User: This bacterial CBS domain-containing protein has a single tryptophan, and it lies on a helix within the site where a 70-residue minibinder is modelled to dock. Here are the two chains.
Target: MRIADILRKKGSHVITIQPQKTVWDAIQTLNEHKIGAAVVTDADGRVVGIISERDILQAAAKQRESIKDLSIADIMTTDLIIGVADDRLDYVMGVMTQNRIRHLPVMEKEELVGIVSIGDVVNANVQQTEFENRRLKDYIHGVTR
Starting binder: EDKEKFNILIDALFIIYEYFKKHGYYNEENISEVFVEVQEKEGLSEEALELIKQFPKFFSSLLKLAFEQQ

Folding the sequences together gives this model.
């Protein structure tokens, strides 16, 4: 399976937000769209970060009294690893776990086409493994039925 | 105003986060009971509870994250 397979199931709508917006704006956007992270893009549409619920929680824990004055740029994740739609999920899972990346922006020819979470990748791999395991069980039991 | 709502929401986030951090207890199936318990023991305002209800997915995610950080 490849990243493209996840994006096909999730759809192509990508939620973005600008880095100068407030943390309050981020909370509202994440809650409205029922998502755990959004891609941060500048005015030119270039990917400059990812803002997540984890970023907000960590900022609130460390900078509680100042977090209300912060922008998304102040707390977003900027050490990005970029995926492409043709990347294999087993490779992506390895990269994400090794680098402790929880969200991966997906680009195609310099265009943002999606975002995948480590949960998306893990869930897709579990479903693939369960499907293959079920086929093995059916083959074994079907021979003996 | 938005600043006041932000302060109330962030204070509520901190109170709930510290509550679960201290008690090590979490149950997604009984989130309503958890909020009542936190209100009674930690003094969450009714305004804070109303804001929490406006952000149900965000707060559910925060509860999960708080336990994952243990």
């Amino acid at each position: 399976m490849r990243i493209a397979d996840i994006l096909r199931k999730k759809g192509s709508h990508v939620i973005t937000i600008q880095p100068q917006k407030t943390v309050w704006d981020a909370i509202q956007t994440l809650n409205e769209h029922k998502i755990g992270a959004a891609v941060v893009t500048d005015a030119d549409g270039r990917v400059v970060g990812i803002i997540s619920e984890r970023d907000i929680l960590q900022a609130a824990a460390k900078q509680r009294e100042s977090i209300k004055d912060l922008s998304i740029a102040d707390i977003m994740t900027t050490d990005l690893i970029i995926g492409v739609a043709d990347d294999r999920l087993d490779y992506v899972m390895g990269v994400m776990t090794q680098n402790r990346i929880r969200h991966l922006p997906v680009m195609e020819k310099e265009e943002l086409v999606g975002i995948v979470s480590i949960g998306d990748v893990v869930n897709a791999n579990v479903q693939q493994t369960e499907f293959e395991n079920r086929r093995l069980k059916d083959y074994i039991h079907g021979v003996t039925r | 105003e938005d600043k006041e709502k932000f302060n109330i929401l962030i204070d509520a986030l901190f109170i709930i986060y510290e509550y679960f951090k201290k008690h090590g207890y979490y149950n997604e199936e009984n989130i309503s009971e958890v909020f009542v318990e936190v209100q009674e023991k930690e003094g969450l305002s009714e305004e804070a509870l109303e804001l929490i209800k406006q952000f149900p997915k965000f707060f559910s995610s925060l509860l999960k994250l708080a336990f994952e950080q243990q």
What holds them together?

Expert: The target's W24 is central, touched by the binder's D2, K5, F6 and L9 from helix 1 and by F55 from a loop. Helix 4 of the binder covers a second patch around the target's E53 and R54. All of this, structures and effects alike, is likely but unverified: it is predicted by a structural model, not measured.

User: Take a mutant with two replacements, F to D at position 55 and L to Y at position 65. F55 touches the target's W24, I27, Q28 and N31; L65, on helix 4, lies against E53 and R54.

Expert: It is predicted to bind far worse, so the reference stays as it was. The model finds no reliable placement for either new side chain. D55 puts a charge where an aromatic ring met W24 and I27, a likely problem, but the pair cannot be separated.

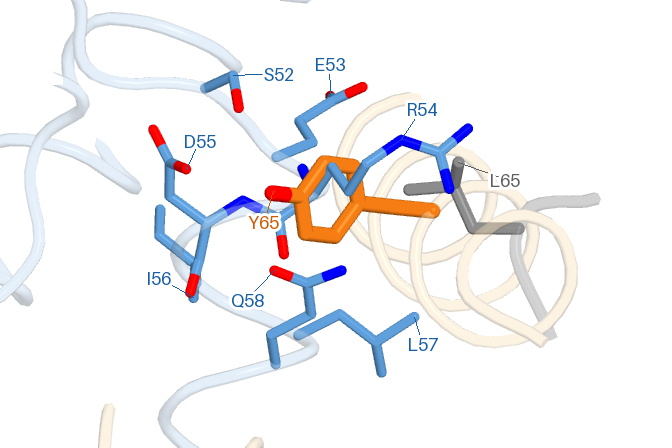
Close-up of L to Y at position 65, laid onto the earlier design's pose, with the target's E53, R54, L57 and Q58 among the residues drawn. In every panel, a dashed line is a polar contact in that particular model; the description keeps to bonds found in a majority of the models.

User: Next, on helix 4, K to E at position 57 with F to L at position 58. K57 touches the target's K34, and F58 sits against I27, E53 and I56.

Expert: The modelled interface deteriorates sharply, and the reference is kept. Neither new residue settles into a dependable position. E57 would carry a charge opposite to that of K34, so the starting contacts do not explain the result.

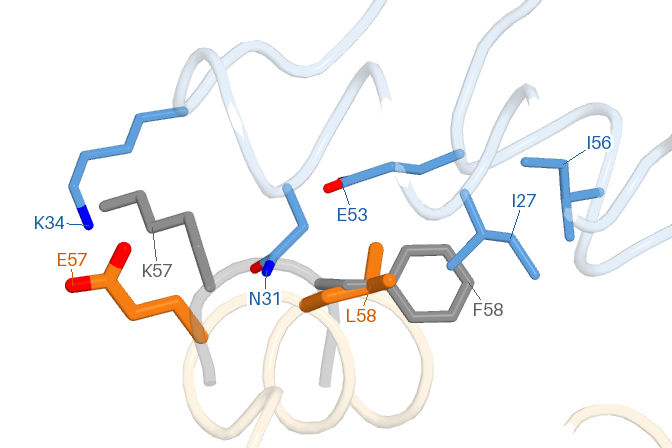
Close-up of K to E at position 57 and F to L at position 58, with the target's I27, N31, K34, E53 and I56.

User: What if two phenylalanines become tyrosines, F to Y at position 6 and F to Y at position 58? F6, on helix 1, touches the target's V23, W24, I27, I67 and K68; F58 has the contacts just described.

Expert: This mutant ranks far lower, leaving the reference unchanged. No trusted contacts can be read for either tyrosine. Each replacement adds a polar hydroxyl to a ring with largely greasy neighbors, which may be unfavorable, though the two effects are not told apart.

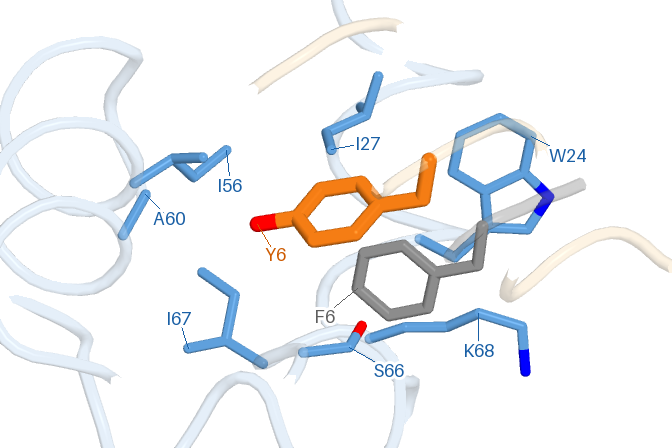
Close-up of F to Y at position 6, with the target's W24, I27, I67 and K68 among the residues drawn.

User: Consider a single replacement at the far end of helix 4, E to Q at position 68. E68 forms a salt bridge with the target's R54.

Expert: The prediction hardly moves: the mutant ranks level with the reference, which is retained. Q68 keeps only a faint contact with R54. Glutamine is neutral, so the salt bridge is gone, and that bridge seems to add little to the predicted ranking.

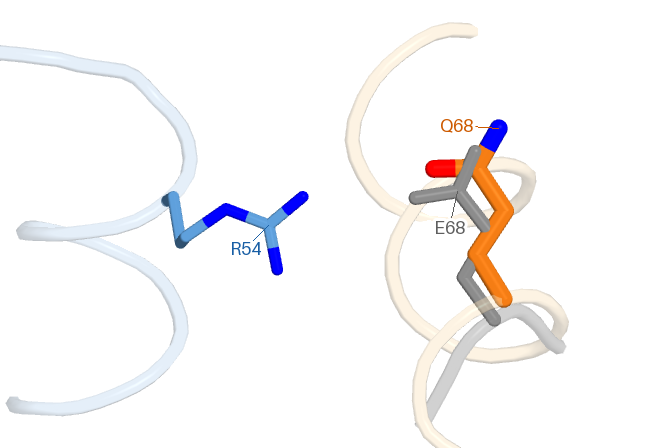
Close-up of E to Q at position 68, with the target's R54.

User: Helix 4 again: S to R at position 61 and L to E at position 65. S61 hydrogen-bonds to the target's E53, and L65 lies against E53 and R54.

Expert: It comes out far behind in the prediction, and the reference stands. The model is unsure where both new side chains go. E65 would bring a negative charge near the negative E53, one possible cause, but R61 could equally be at fault.

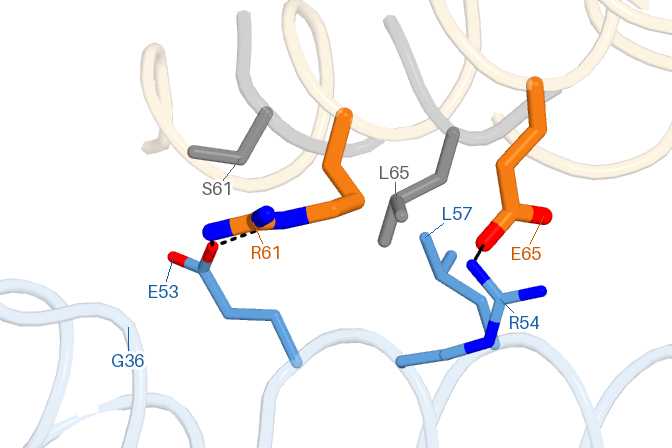
Close-up of S to R at position 61 and L to E at position 65, with the target's G36, E53, R54 and L57.

User: Now F to H at position 58 alone, where F58 touches the target's I27, E53 and I56.

Expert: The mutant is predicted to bind much worse, and the reference is not replaced. H58 has no well-defined placement. With only one replacement, the loss belongs to this position; histidine is more polar than phenylalanine and probably suits I27 and I56 less well.

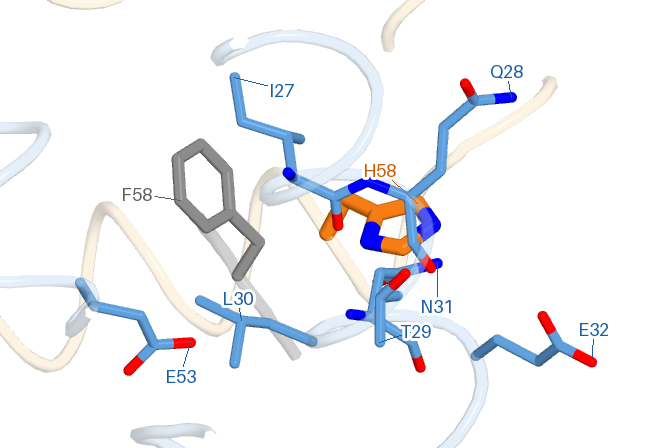
Close-up of F to H at position 58, laid onto the earlier design's pose, with the target's I27, N31 and E53 among the residues drawn.

User: Pair D to K at position 2 with F to Y at position 58. D2, at the start of helix 1, touches the target's W24; F58 is as before.

Expert: A large drop in the predicted ranking follows, and the reference carries on. Neither K2 nor Y58 is placed with confidence. Y58 has now appeared in two failing pairs, which casts suspicion on its added polarity, but K2 reverses a charge and may contribute.

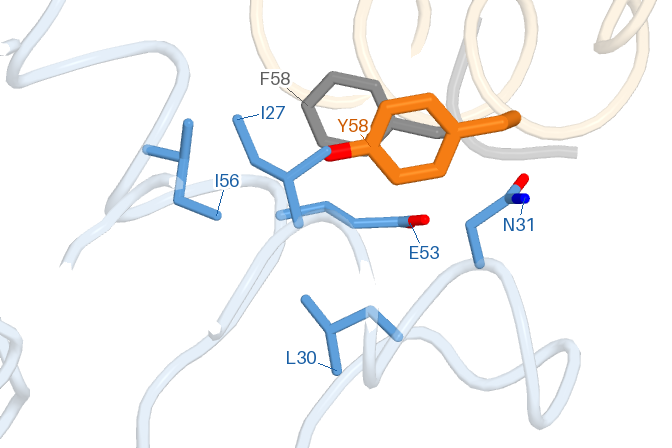
Close-up of F to Y at position 58, laid onto the earlier design's pose, with the target's I27, L30, N31, E53 and I56.

User: How about D to F at position 2 and Q to Y at position 54? D2 touches the target's W24, while Q54, on helix 3, makes a hydrogen bond to N31 through its backbone.

Expert: The modelled interface deteriorates, plainly though less drastically, and the reference remains. Both new residues lack a firm position. An aromatic F2 might have been expected to suit W24, so the contacts leave this result unexplained.

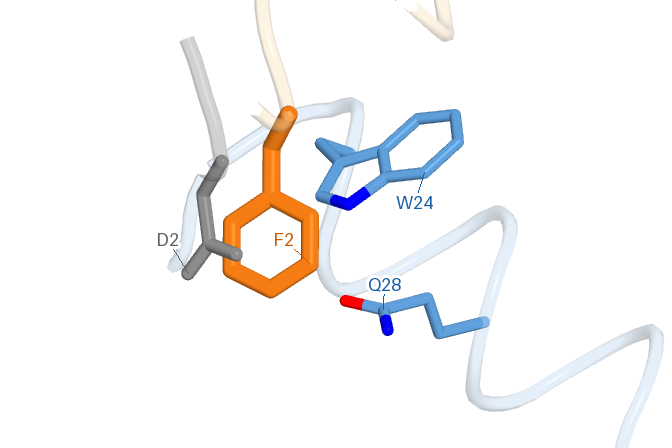
Close-up of D to F at position 2, with the target's W24 and Q28.

User: Then I to E at position 10 and F to D at position 55. I10, on helix 1, makes only marginal contact with the target's R64; F55 touches W24, I27, Q28 and N31.

Expert: It ranks far below the reference, which is kept. No solid contacts emerge for E10 or D55. This is the second failing pair with D55, consistent with a charge being a poor substitute for the ring beside W24, although E10 is not cleared.

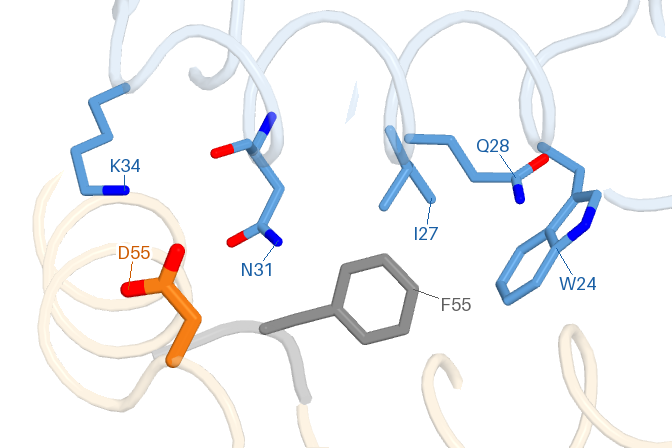
Close-up of F to D at position 55, laid onto the earlier design's pose, with the target's W24, I27, Q28, N31 and K34.

User: And F to L at position 58 as the only replacement, with F58 touching the target's I27, E53 and I56?

Expert: This mutant comes out ahead in the prediction and becomes the new reference. L58 now touches the target's E53 and L57, and its backbone hydrogen-bonds to E53. Nearby, K57 gains I35 and E53, and L65 shifts from E53 to Q58, while F55 loses Q28. Leucine stays greasy but is smaller than phenylalanine, which may let helix 4 settle better. Since L58 does well alone, E57 looks like the damaging half of the earlier pair.

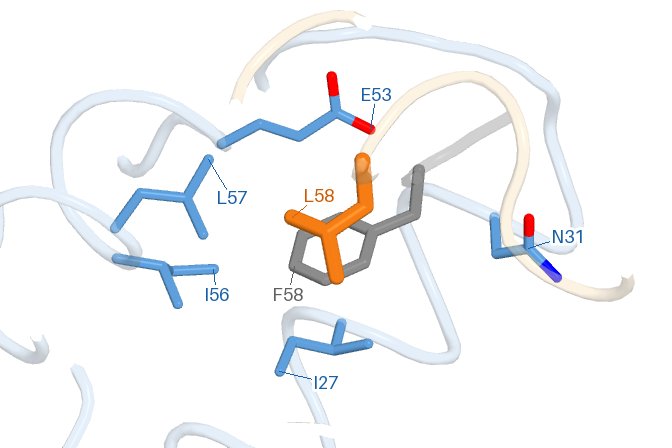
Close-up of F to L at position 58, with the target's I27, N31, E53, I56 and L57.

User: Starting from that reference, try L to R at position 58 and E to N at position 68. L58 touches the target's E53 and L57, with its backbone bond to E53; E68 has its salt bridge with R54.

Expert: The predicted interface is far worse, so L58 and E68 stay. The model commits to no clear position for R58 or N68. Losing the charge at position 68 was tolerated as glutamine, so the charged R58 is the likelier culprit, but this pair does not prove it.

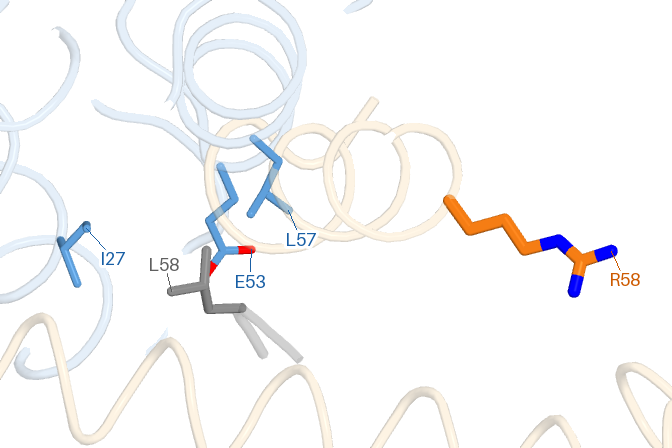
Close-up of L to R at position 58, laid onto the earlier design's pose, with the target's I27, E53 and L57.

User: Next, E to S at position 1 with K to R at position 57. E1, in the loop before helix 1, has no steady contact with the target; K57 touches K34, I35 and E53.

Expert: The modelled interface improves, and both replacements enter the reference. S1 still touches nothing steadily. R57 keeps K34 and I35, hydrogen-bonds to the backbone of I35 and forms a salt bridge with E53, as its positive charge allows; L58 loses its backbone bond to E53. Which replacement earns the gain is open.

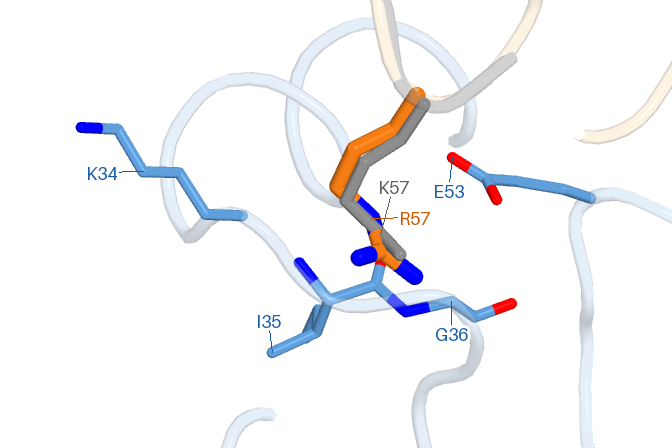
Close-up of K to R at position 57, with the target's K34, I35, G36 and E53.

User: Does it matter if R goes back to K at position 57, with S1 kept? R57 has the contacts just listed.

Expert: Barely, if at all: the mutant is predicted to be on a par with the reference, which keeps R57. K57 touches K34, I35 and E53, and L58 regains its backbone bond to E53, while the binder's K3 loses a salt bridge with the target's D69. Both side chains are long and positive, which probably makes them interchangeable here. The earlier gain therefore cannot be pinned on arginine.

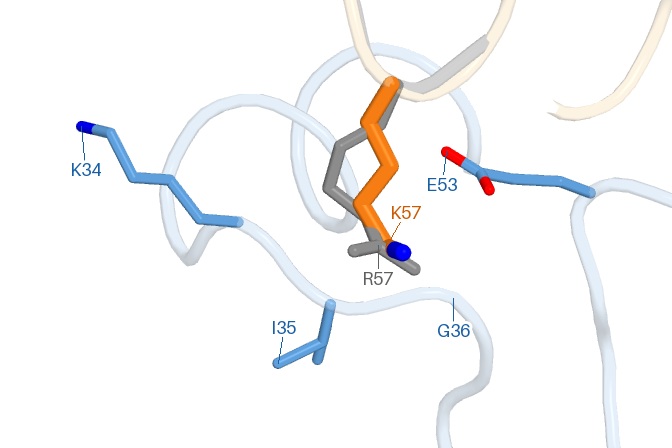
Close-up of R to K at position 57, with the target's K34, I35, G36 and E53.

User: Combine D to E at position 11 with F to I at position 55. D11, on helix 1, forms a salt bridge with the target's R64; F55 touches W24, I27 and N31.

Expert: Predicted binding falls a long way, and the reference is unchanged. E11 keeps the salt bridge, but I55 reaches only N31. L58 regains its backbone bond to E53 and L65 touches R54, without rescuing the ranking. The lost contacts point to position 55, where isoleucine is greasy but lacks an aromatic ring; the pairing leaves some doubt.

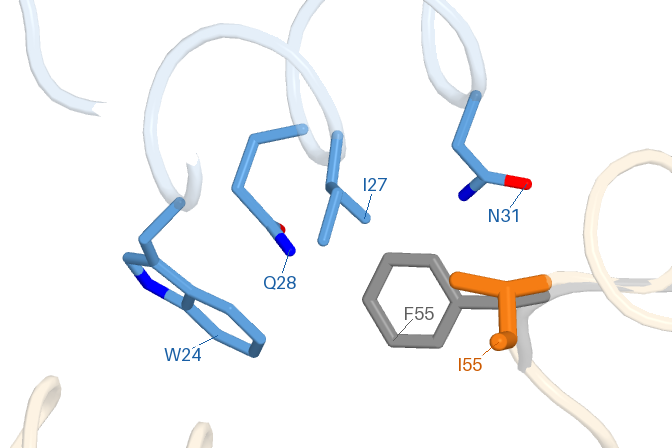
Close-up of F to I at position 55, with the target's W24, I27, Q28 and N31.

User: On helix 1, L to A at position 9 and F to W at position 14. L9 touches the target's W24, and F14 touches A60, A61 and R64.

Expert: The mutant falls far behind in the prediction, and the reference holds. Neither A9 nor W14 gets a believable placement. Alanine is too small to replace much of leucine's contact, and tryptophan may be too bulky beside A60 and A61; either could be responsible.

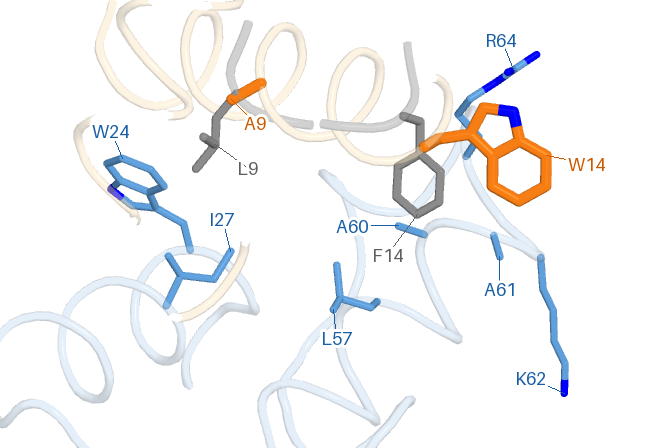
Close-up of L to A at position 9 and F to W at position 14, with the target's W24, A60, A61 and R64 among the residues drawn.

User: Now D to E at position 2 and L to F at position 65. D2 touches the target's W24, and L65 touches Q58.

Expert: This one ranks higher, and both replacements join the reference. E2 hydrogen-bonds to W24, and F65 touches R54, L57 and Q58. On helix 1, L9 moves from W24 to I27, I10 gains I67, Y17 gains A61 and F14 loses A60. The larger F65 probably covers more of the target, but the share due to E2 is unknown.

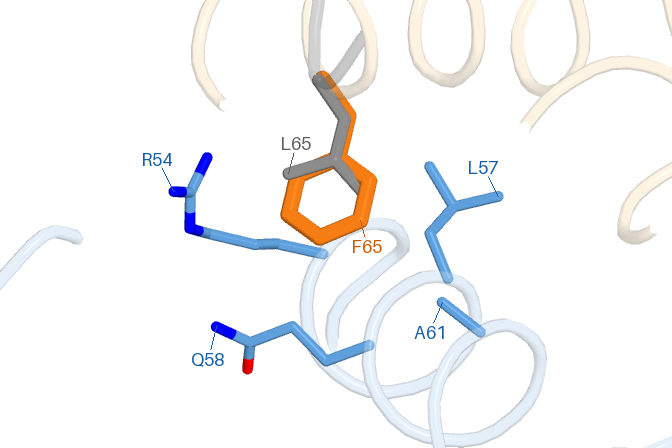
Close-up of L to F at position 65, with the target's R54, L57, Q58 and A61.

User: What follows from F to L at position 6 and L to A at position 58? F6 touches the target's V23, W24, I27, I67 and K68; L58 touches I27, E53 and L57.

Expert: The modelled interface deteriorates severely, and the reference stays. The new side chains have no dependable contacts. Both replacements shrink a greasy side chain, and L6 also gives up the ring beside W24, so either or both may be to blame.

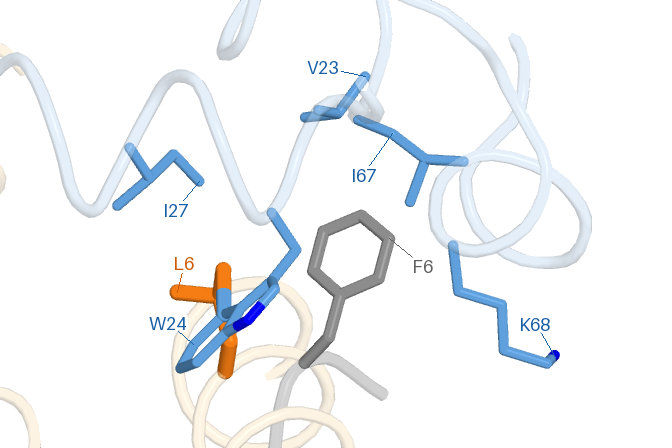
Close-up of F to L at position 6, with the target's V23, W24, I27, I67 and K68.

User: Away from the contacts, Y to F at position 26, in a loop. Y26 has no steady contact with the target.

Expert: There is no real change in predicted rank, and the reference is retained. F26 touches nothing steadily either. Elsewhere F14 gains L57 and A60 and F65 gains A61, while K3 loses its salt bridge with D69, L9 loses I27 and I10 loses I67. Removing one hydroxyl away from the target would be expected to matter little.

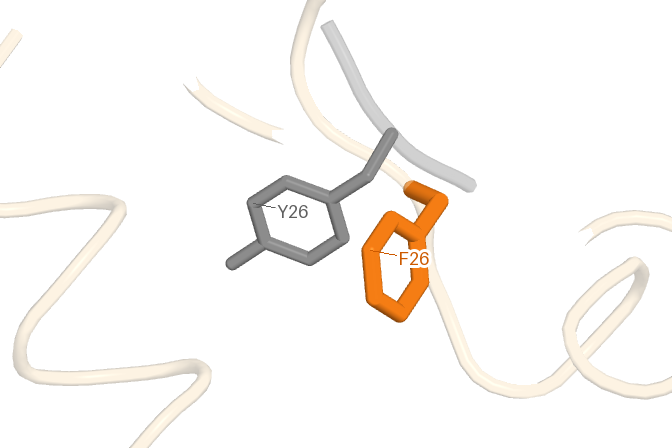
Close-up of Y to F at position 26, with no target residue close enough to be drawn.

User: And E to R at position 2 with I to W at position 15? E2 hydrogen-bonds to the target's W24; I15, on helix 1, has only a slight contact with R64.

Expert: It is predicted to bind worse, by a clear but not extreme margin, and the reference is kept. R2 touches W24, forms a salt bridge with D25 and hydrogen-bonds to Q28, yet D11 loses its salt bridge with R64 and K5 loses W24. L9 trades I27 for W24, and W15 has no steady contact. New contacts at position 2 may not repay those losses, but the pair hides the cause.

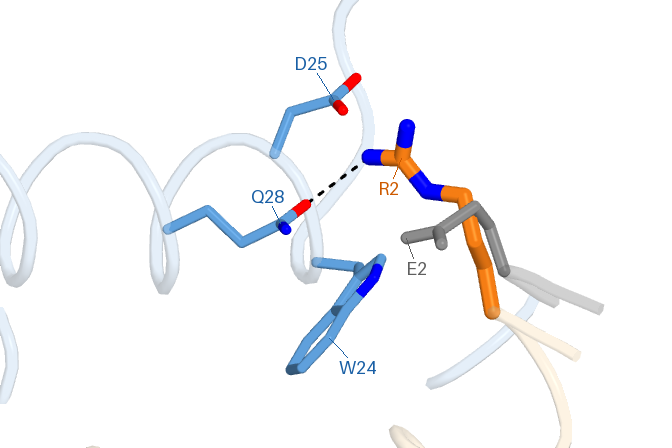
Close-up of E to R at position 2, with the target's W24, D25 and Q28.

User: Which design is the best overall, and how does it differ from the start?

Expert: It is the reference carrying S1, E2, R57, L58 and F65, predicted to bind far better than the starting design.
Final binder: SEKEKFNILIDALFIIYEYFKKHGYYNEENISEVFVEVQEKEGLSEEALELIKQFPRLFSSLLKFAFEQQ

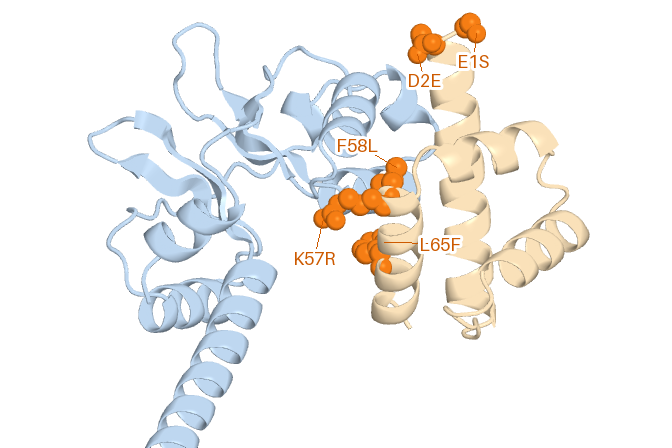
The whole final complex, target in pale blue and binder in pale orange, with the side chains that differ from the start as orange spheres.

User: What does this target want from a binder?

Expert: The predictions favor an aromatic, greasy core around the target's W24 and I27. F6 and F55 supply it, and every mutant altering either one falls far behind, though always with a second replacement. L9 and F14 extend this surface along helix 1; their only test changed both.

Position 58 favors a greasy side chain of middling size: leucine beats phenylalanine, histidine fails alone, and tyrosine, arginine and alanine appear only in failing pairs. At position 65, phenylalanine arrives with a gain, while tyrosine and glutamate occur in losing pairs, so a greasy ring looks best there, with some doubt.

Charge should match the target's. Position 57, near E53, favors a long positive side chain, lysine or arginine, and glutamate is best avoided. D11 suits the positive R64, and E68 can pair with R54, though glutamine is tolerated there. Position 2 seems to prefer an acid, but its tests all came in pairs. What to avoid above all is placing polar or charged groups in the greasy core, or counting new contacts as a gain when others are lost.